Swapping residues in a nanobody against an HD domain-containing protein

The target is an HD domain-containing protein, or possibly one domain of it: MLVTYTGKAFDYNNITKESICVDDIAHSLAHINRFVGHSSRPYSVGEHVLWCLYMAKELGYSTRLQLLTLIHDFEEAYTGDCPTPLKVLLPEFSVIAKKVENAIYEHIGIEPPTAEEKYLIKRIDLTMLAIEMRDLTLHAYHEFVDEHTYTDFLNSPNFDLNNVTFNIPRTLSMSVKHSYHQLMLELTLEGEK

The starting binder is a nanobody (VHH): QVQLQESGGGLVQAGGSLRLSCAASGTTRPIQIMGWYRQAPGKERELVAGILLEGYTKYADSVKGRFTISRDNAKNTVYLQMNSLKPEDTAVYYCAVFIPPEDGKGPLERYWGQGTQVTVSS

The two are predicted to dock like this:
């Protein structure tokens, strides 16, 4: 039984839409570092999803696709960030992560992404990975660049992760929460744009 | 069955103020989003303002700084304080509420009020 930031009990043996709290997600993501903490500076899942959202906005993605992009790693608030090389060795981890993901869509009241939407979110996610590898690790980031990469963002001065001023966990938590609520209001009140 | 009752409309001089109210009844499910829309003669209905259960708000650009949306969650009631009214604010104002489906699956369900007339004279 996990007790979350807001004091809510989370039972991994009984994951439902009632288990989910967006305040807990925003707080947790701001404190979970990517790359198992091996990046040159602290780099949270919270910061990652905000960069992904910024890219989605620059690409002119619909409100629905922006929301789906923001929330695409929200299940990590309950599972932690597990790198792909380790995750492939732990199939039961992926089963639990999928249950959390589904509970999040049910809690939010939004349809899960279509195959096309998943592809578009993955393009953003992999483009951000290349930028993250370039700026925050010793990886040869070109190994993560392919024909699906948004190379204009890879070359953009607006995506310089070494010059970031909002990586403080409280600020990131508030930004994730505010972005989520504004996208939910926009989508619900004005529909898909 | 969800029912919405708007009140507070009427005739007012330009520069004046009105406060609209909308009370929702007939549900025990929490109302996630409440909002106000308006429709002027010959125009399409447009969003005026919306508010989440958590208090986050969104306003149409044309009303920012003049209108304030608020809600009383204990009464399932949403309010629209309209200040500095202009003739172009003349419209039928509709309350809307957005509620999770009973089975918890799928998009929020939208329910409309009957509308209340606001007329701003020059």
């Amino acid at each position: 039984m996990l007790v979350t930031y807001t004091g809510k009990a989370f039972d991994y043996n009984n994951i439902t839409k009632e288990s989910i709290c967006v305040d807990d997600i925003a707080h947790s993501l701001a404190h979970i570092n990517r790359f198992v903490g091996h990046s040159s500076r602290p780099y949270s899942v919270g910061e990652h999803v905000l960069w992904c959202l910024y890219m989605a906005k620059e690409l002119g993605y619909s409100t629905r696709l922006q929301l789906l992009t923001l929330i695409h790693d929200f299940e990590e608030a309950y599972t932690g960030d597990c790198p792909t090389p380790l995750k492939v060795l732990l199939p039961e981890f992926s089963v639990i992560a999928k249950k959390v993901e589904n509970a999040i869509y049910e809690h939010i009241g939004i349809e899960p992404p279509t195959a096309e939407e998943k592809y578009l979110i993955k393009r953003i996610d992999l483009t951000m990975l290349a930028i993250e590898m370039r700026d925050l690790t010793l990886h040869a980031y070109h190994e993560f660049v392919d024909e699906h990469t948004y190379t204009d963002f890879l070359n953009s001065p607006n995506f310089d992760l070494n010059n970031v001023t909002f990586n403080i966990p409280r600020t990131l938590s508030m930004s994730v929460k505010h972005s989520y609520h504004q996208l939910m209001l926009e989508l619900t009140l004005e529909g898909e744009k | 069955q969800v029912q919405l009752q708007e009140s507070g409309g009427g005739l007012v001089q330009a520069g004046g103020s009105l406060r609209l109210s909308c009370a929702a009844s007939g549900t025990t499910r929490p109302i996630q989003i409440m909002g106000w829309y308006r429709q002027a003669p010959g125009k399409e209905r447009e969003l005026v303002a919306g508010i989440l259960l958590e208090g986050y708000t969104k306003y149409a650009d044309s009303v920012k700084g003049r209108f304030t949306i608020s809600r009383d969650n204990a009464k399932n009631t949403v309010y629209l304080q309209m200040n500095s009214l202009k003739p172009e604010d003349t419209a039928v104002y509709y309350c809307a509420v957005f509620i999770p489906p009973e089975d918890g699956k799928g998009p929020l369900e939208r329910y409309w009020g009957q509308g209340t007339q606001v007329t701003v004279s020059s």

Numbering runs sequentially along each chain, not by an antibody scheme. All structures and changes in binding are computed, and none has been checked by experiment.

The nanobody sits against a helix near the target's C-terminus. Its Ile33 (CDR1), Phe98 (CDR3) and framework residues Tyr37 and Leu47 surround the target's Leu189, and Tyr37 hydrogen-bonds to that leucine's backbone. In CDR2, Leu52, Glu54 and Tyr56 rest on the target's His181, while Lys58 forms a salt bridge with the target's Glu190. Each trial starts from the best design so far, and its swaps are kept only if they improve on it.

1. L52F and Y56N alter CDR2, where Leu52 touches the target's His181 and Leu185, and Tyr56 touches His181. Modelled against the target, the variant shows essentially no change in affinity. Phe52 keeps the same partners, and Asn56 adds hydrogen bonds to the target's His178 and Gln182. Packing shifts elsewhere, with some lost around the target's Glu190, so gains and losses may cancel.

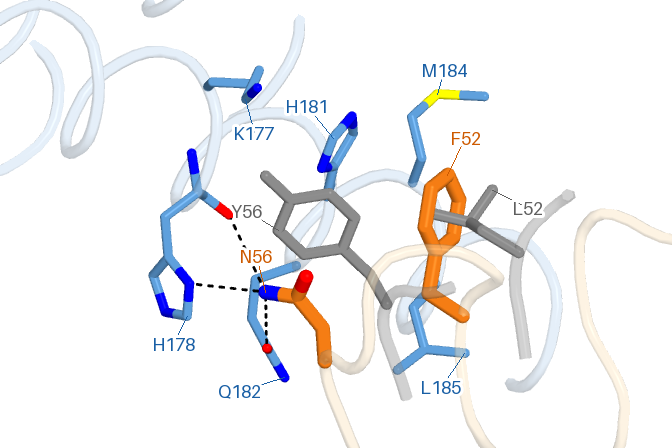
Y56N and L52F near the target's His178, His181, Gln182 and Leu185, with old side chains gray, new ones orange and target residues blue. Dashes in these pictures mark polar contacts in a single prediction; the text goes by what most predictions agree on, which may be fewer bonds.

2. Y56H and F98H replace Tyr56, on the target's His181, and Phe98, on its Thr188 and Leu189. With these swaps, predicted affinity decreases. His56 hydrogen-bonds to His181, but His98 touches only Thr188. A smaller, more polar ring probably covers the hydrophobic Leu189 poorly, though either swap could be responsible.

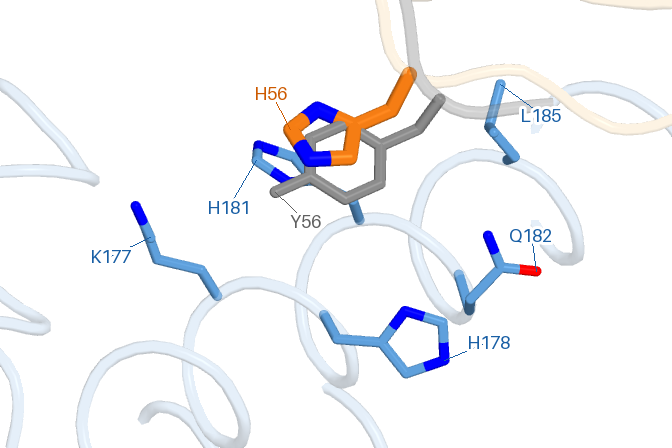
Y56H beside the target's His178, His181 and Gln182.

3. G50Q and Y56N change CDR2's Gly50, which grazes the target's Leu185 and Leu189, and Tyr56, which rests on His181. The pair is predicted to reduce affinity sharply. No reliable bound structure emerges. Since Asn56 was tolerated in trial 1, suspicion falls on Gln50, which may not fit against the two leucines.

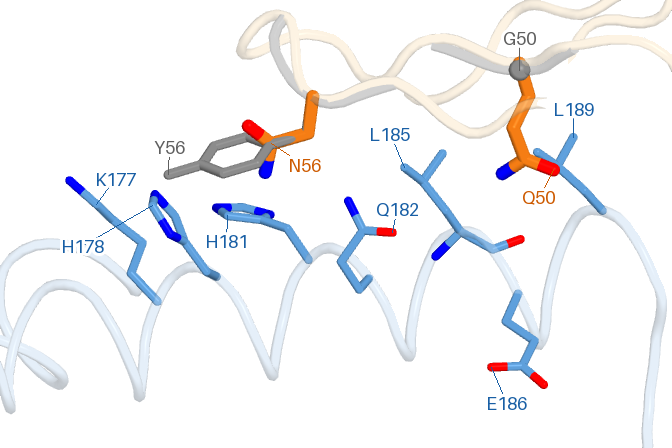
Y56N and G50Q laid onto the earlier pose, near the target's His181, Leu185 and Leu189.

4. I51V shortens a CDR2 residue that brushes the target's Leu185, and G106D replaces a CDR3 glycine skimming target residues Gly109 to Glu111. In the prediction, this set underperforms the best design so far by a wide margin. Val51 still brushes Leu185, while Asp106 lands near Glu111. Repulsion between the two acids is a plausible cause.

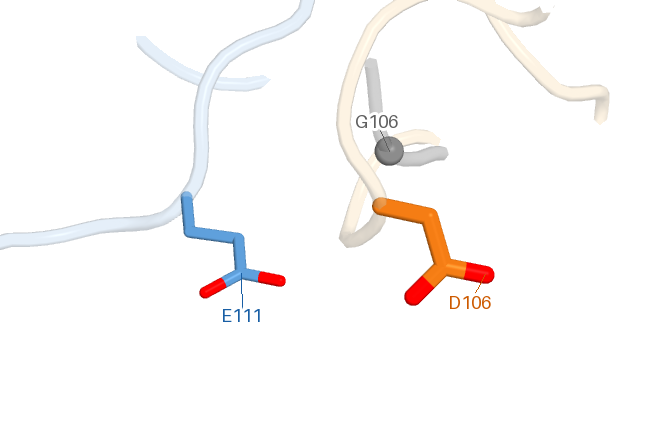
G106D and the target's Glu111.

5. G50D and Y56R put charges in place of Gly50, close to the target's Leu185 and Leu189, and Tyr56, on its His181. When they are applied, predicted binding weakens greatly. The model finds no dependable placement. Burying an acid against leucines would be costly, but Arg56 may contribute too.

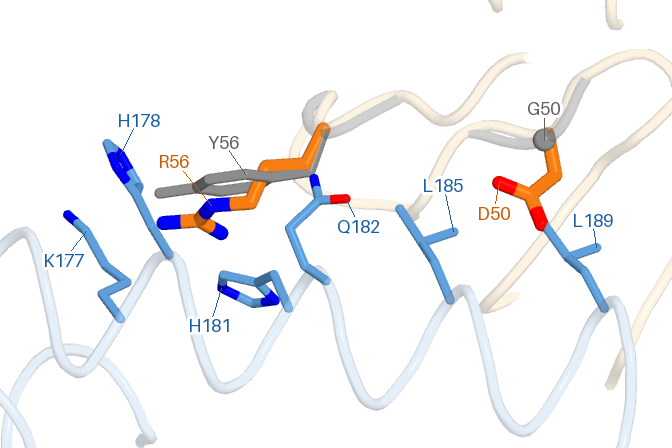
Y56R and G50D laid onto the earlier pose, near the target's His181, Leu185 and Leu189.

6. D103W and G104D sit in CDR3, where Asp103 has no lasting target contact and Gly104 lightly touches the target's Lys17 and Glu106. Computed affinity afterwards stands below that of the best design so far. Trp103 finds no partner, Asp104 only grazes Lys17, and the binder's Lys105 now meets the target's Glu106. These contacts do not explain the loss.

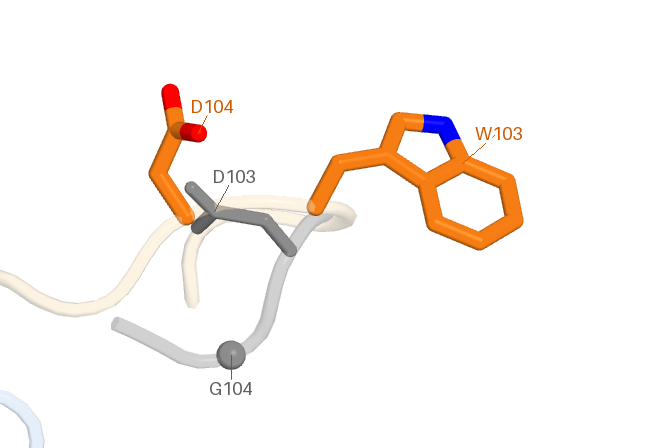
G104D and D103W, with the old binder laid onto the new pose and no target residue near enough to draw.

7. L52F and Y56V revisit Leu52, on the target's His181 and Leu185, and Tyr56, on His181. This variant shows a predicted loss in affinity. Phe52 trades Leu185 for the target's Met184, and Val56 touches His181 and Gln182. Only position 56 differs from trial 1, suggesting that asparagine's hydrogen bonds supply something valine cannot.

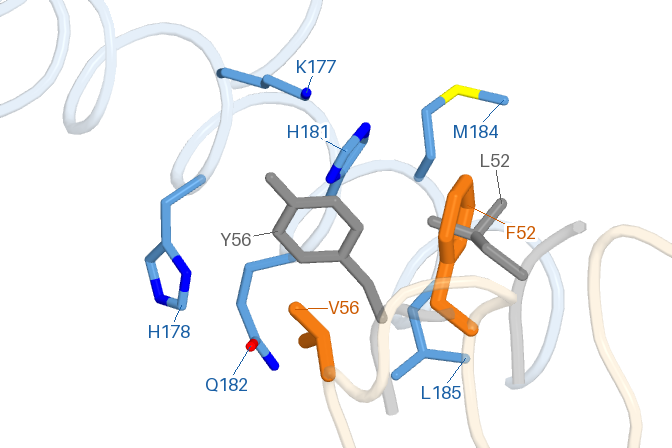
Y56V and L52F near the target's His181, Gln182, Met184 and Leu185.

8. G50W and T57Y add rings to CDR2 at Gly50, beside the target's Leu185 and Leu189, and Thr57, whose backbone hydrogen-bonds to the target's Gln182. With both, affinity is expected to fall steeply. The complex cannot be modelled with confidence. Tryptophan probably crowds the helix, although Tyr57 is not tested alone.

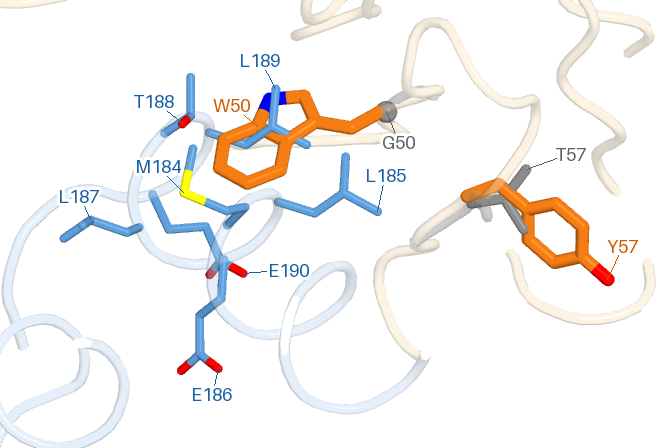
G50W and T57Y laid onto the earlier pose, beside target residues Met184 to Glu190.

9. I33V trims Ile33, which lies on the target's Leu185, Thr188 and Leu189, and P107R replaces a CDR3 proline grazing the target's Gly109 and Glu111. The pair enhances predicted affinity and is carried forward in the new best design so far. Val33 keeps Thr188 and Leu189, while Arg107 only skims Gly109 to Glu111. Positive charge may suit this acidic neighbourhood, but the contacts do not settle which swap helps.

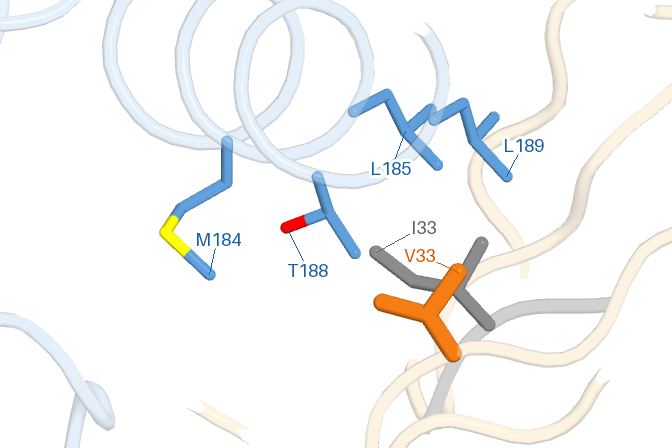
I33V against the target's Met184, Leu185, Thr188 and Leu189.

10. E54N and E102Q remove two acids: Glu54, on the target's His181, and CDR3's Glu102, which brushes the target's Lys17. The set roughly matches the best design so far in predicted affinity. Asn54 hydrogen-bonds to His181, Gln102 has no regular partner, and the binder's Thr57 regains its backbone bond to the target's Gln182. Neither charge appears essential.

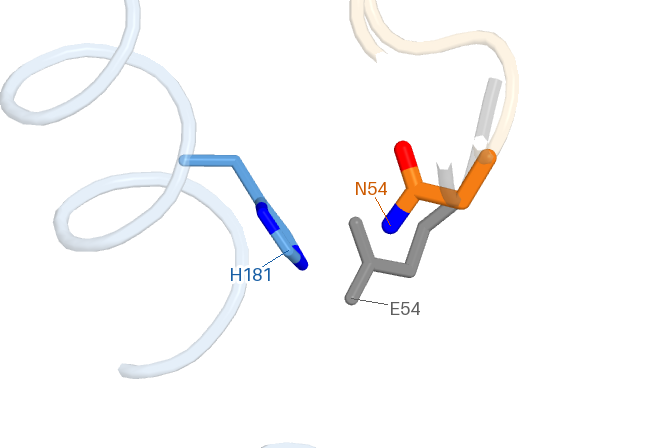
E54N next to the target's His181.

11. Q32E and T57D add acids at CDR1's Gln32, which just reaches the target's His107, and Thr57, which grazes its Leu185. Once they are applied, the model expects binding to weaken. Glu32 loses that light contact, and Asp57 makes a backbone hydrogen bond to the target's Gln182. Extra negative charge may be unwelcome near the target's acids, though no specific repulsion appears.

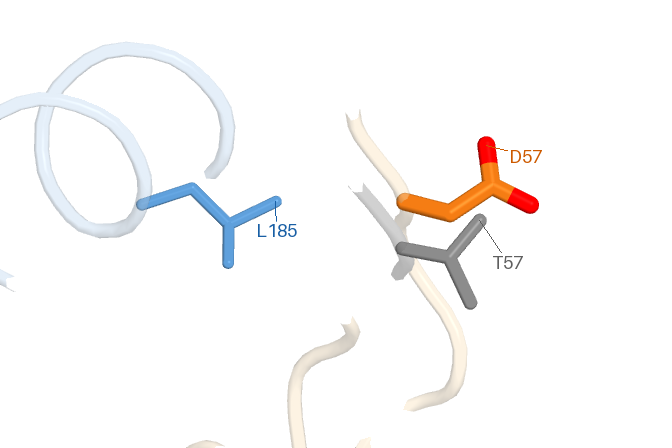
T57D near the target's Leu185.

12. P100V and G104L change CDR3's Pro100, which has no stable target contact, and Gly104, lightly touching the target's Lys17 and Glu106. Predicted affinity stands far below that of the best design so far. Val100 brushes the target's Lys17, Glu106 and His107, and Leu104 presses on Glu106. Proline and glycine both shape backbones, so replacing them may distort the loop.

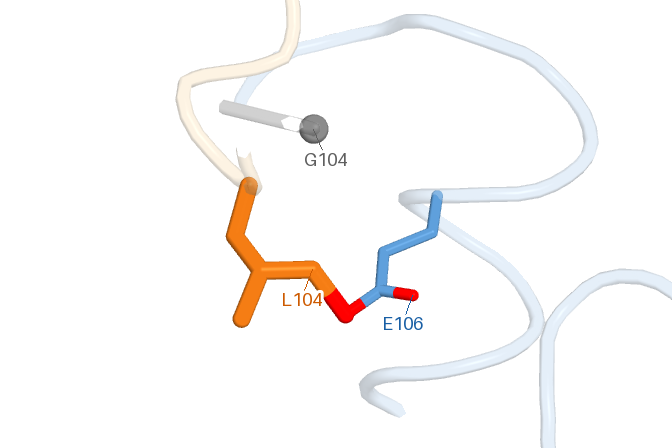
G104L and the target's Glu106, with the old binder laid onto the new pose.

13. L52F and G106R enlarge Leu52, on the target's His181 and Leu185, and Gly106, skimming its Gly109 to Glu111. The variant registers a loss in computed affinity. Phe52 keeps both partners. Arg106 spreads over the target from Tyr105 to Pro112, forming a salt bridge with Glu106 and a backbone hydrogen bond with Ile110. These gains leave the result unexplained, although with both an acid and a base faring poorly here, glycine's flexibility may matter.

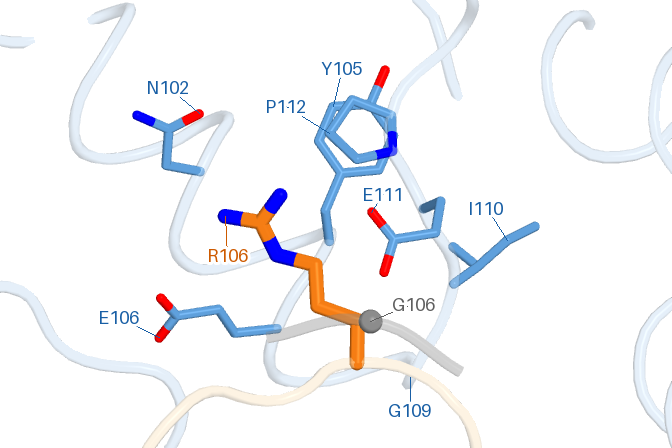
G106R among the target's Tyr105, Glu106, Ile110, Glu111 and Pro112.

14. Y56K replaces Tyr56, on the target's His181, and L108F replaces CDR3's Leu108, which touches the target's Gly109 and shares a backbone hydrogen bond with it. With these, predicted affinity drops heavily. Lys56 leaves His181 and hydrogen-bonds to the target's His178 and Gln182. Phe108 abandons Gly109 for the target's Met184 and Thr188. The new contacts apparently fail to make up for the old.

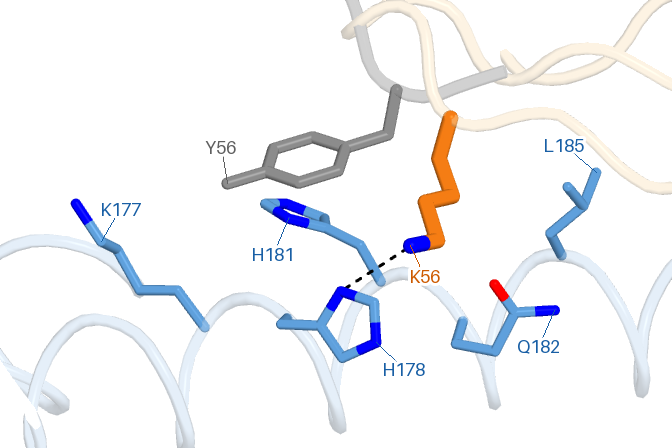
Y56K near the target's His178, His181, Gln182 and Leu185.

15. K58Y and G104A alter Lys58, which lies on the target's Leu185 and pairs with its Glu190, and Gly104, grazing its Lys17 and Glu106. The swaps reduce modelled affinity. Tyr58 covers the target's Leu185, Glu186 and Leu189, and Ala104's backbone hydrogen-bonds to Lys17. However, the salt bridge is gone, as is the contact of the binder's Leu47 with Glu190, which likely outweighs the added packing.

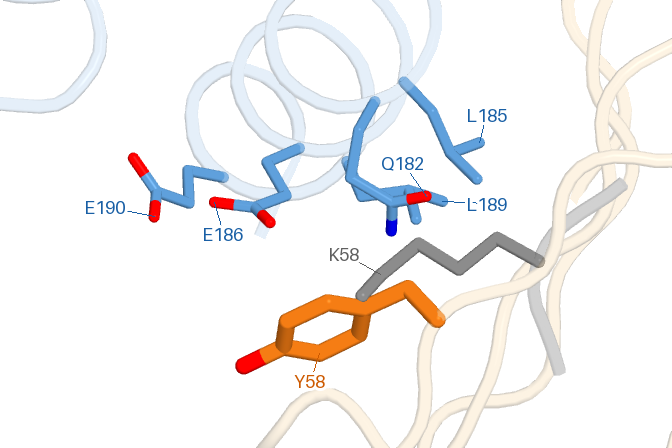
K58Y beside the target's Leu185, Glu186, Leu189 and Glu190.

16. L52S and K58R change Leu52, on the target's His181 and Leu185, and Lys58, on Leu185 and paired with Glu190. This set is predicted to outperform the best design so far by a wide margin, and is carried forward. Ser52 merely grazes Leu185, but Arg58 lies across the target's Leu185, Glu186 and Leu189 and forms salt bridges with both glutamates. The binder's Val33, Tyr56 and Gly104 also gain contacts. Arginine's broad charged head probably suits the paired acids, while serine may let the helix settle closer; their shares cannot be separated.

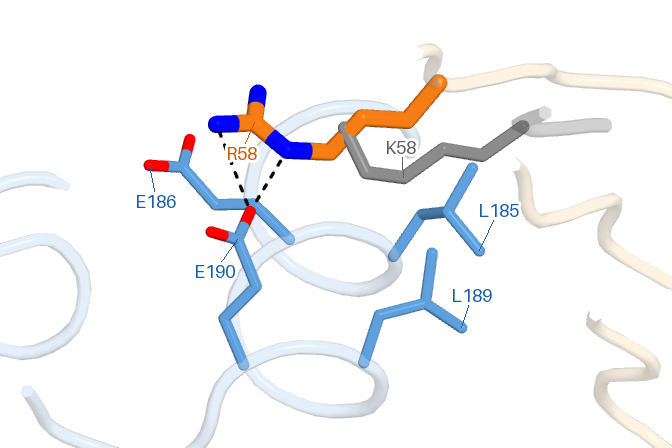
K58R beside the target's Leu185, Glu186, Leu189 and Glu190.

17. Y56Q and F98T remove the rings of Tyr56, now on the target's His178, His181 and Gln182, and Phe98, on its Thr188 and Leu189. When both are applied, predicted binding weakens drastically. No trustworthy bound arrangement remains, probably because packing is stripped from both ends of the helical site.

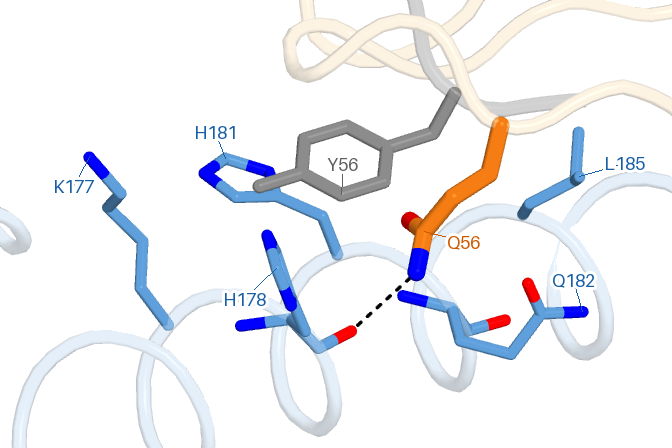
Y56Q laid out near the target's His178, His181 and Gln182.

18. G50L and I51V alter Gly50, close to the target's Leu185 and Leu189, and Ile51, brushing Leu185. Expected affinity ends far below that of the best design so far. The model cannot place this variant reliably. Val51 still allowed a bound structure in trial 4, so Leu50 is the likelier cause: even a hydrophobic side chain seems too big here.

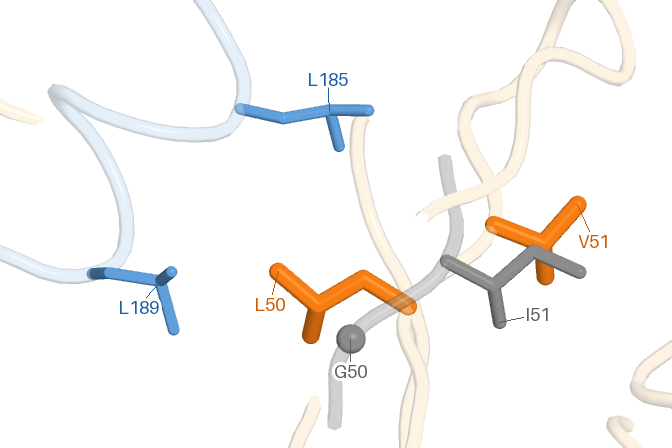
G50L and I51V laid onto the earlier pose, near the target's Leu185 and Leu189.

The best design overall comes from trial 16 and carries I33V, L52S, K58R and P107R. Its interface is modelled with confidence, and its predicted affinity is far above that of the start.

Its sequence is: QVQLQESGGGLVQAGGSLRLSCAASGTTRPIQVMGWYRQAPGKERELVAGISLEGYTRYADSVKGRFTISRDNAKNTVYLQMNSLKPEDTAVYYCAVFIPPEDGKGRLERYWGQGTQVTVSS

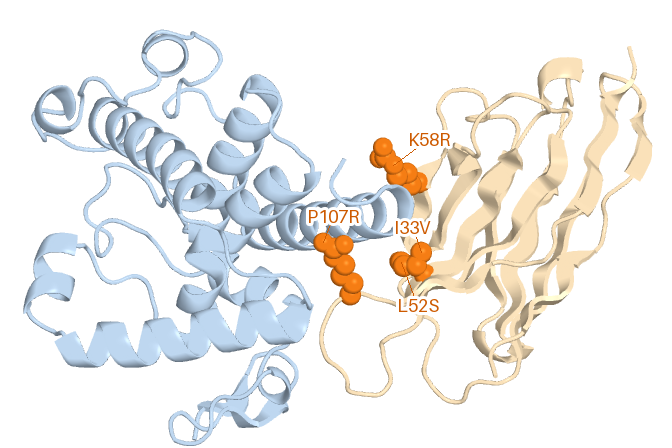
The whole final complex, with the target pale blue, the binder pale orange and the side chains that differ from the start as orange spheres.

The predictions favor a binder that fits closely along the target's helix from His178 to Glu190. The binder's Val33, Tyr37, Leu47 and Phe98 supply hydrophobic cover around the target's Leu189, with Tyr37 also bonding to its backbone. Position 58 is best served by a long, positive side chain, with arginine reaching the target's Glu186 and Glu190, alongside a small residue at 52. Tyrosine suits position 56, over the target's His178, His181 and Gln182, though asparagine is tolerated in one pairing. In CDR3, Arg107 ends up in a salt bridge with the target's Glu192, and Gly104's backbone bonds to the target's Lys17.

Because swaps were tried in pairs, the cautions are inferences. The predictions disfavor any side chain tried at binder position 50, smaller polar residues in place of Phe98, loss of the positive charge at 58, and new acids near the target's glutamates. They also favor leaving Pro100, Gly104, Gly106 and Leu108 in CDR3 alone, even where a replacement offers more contacts.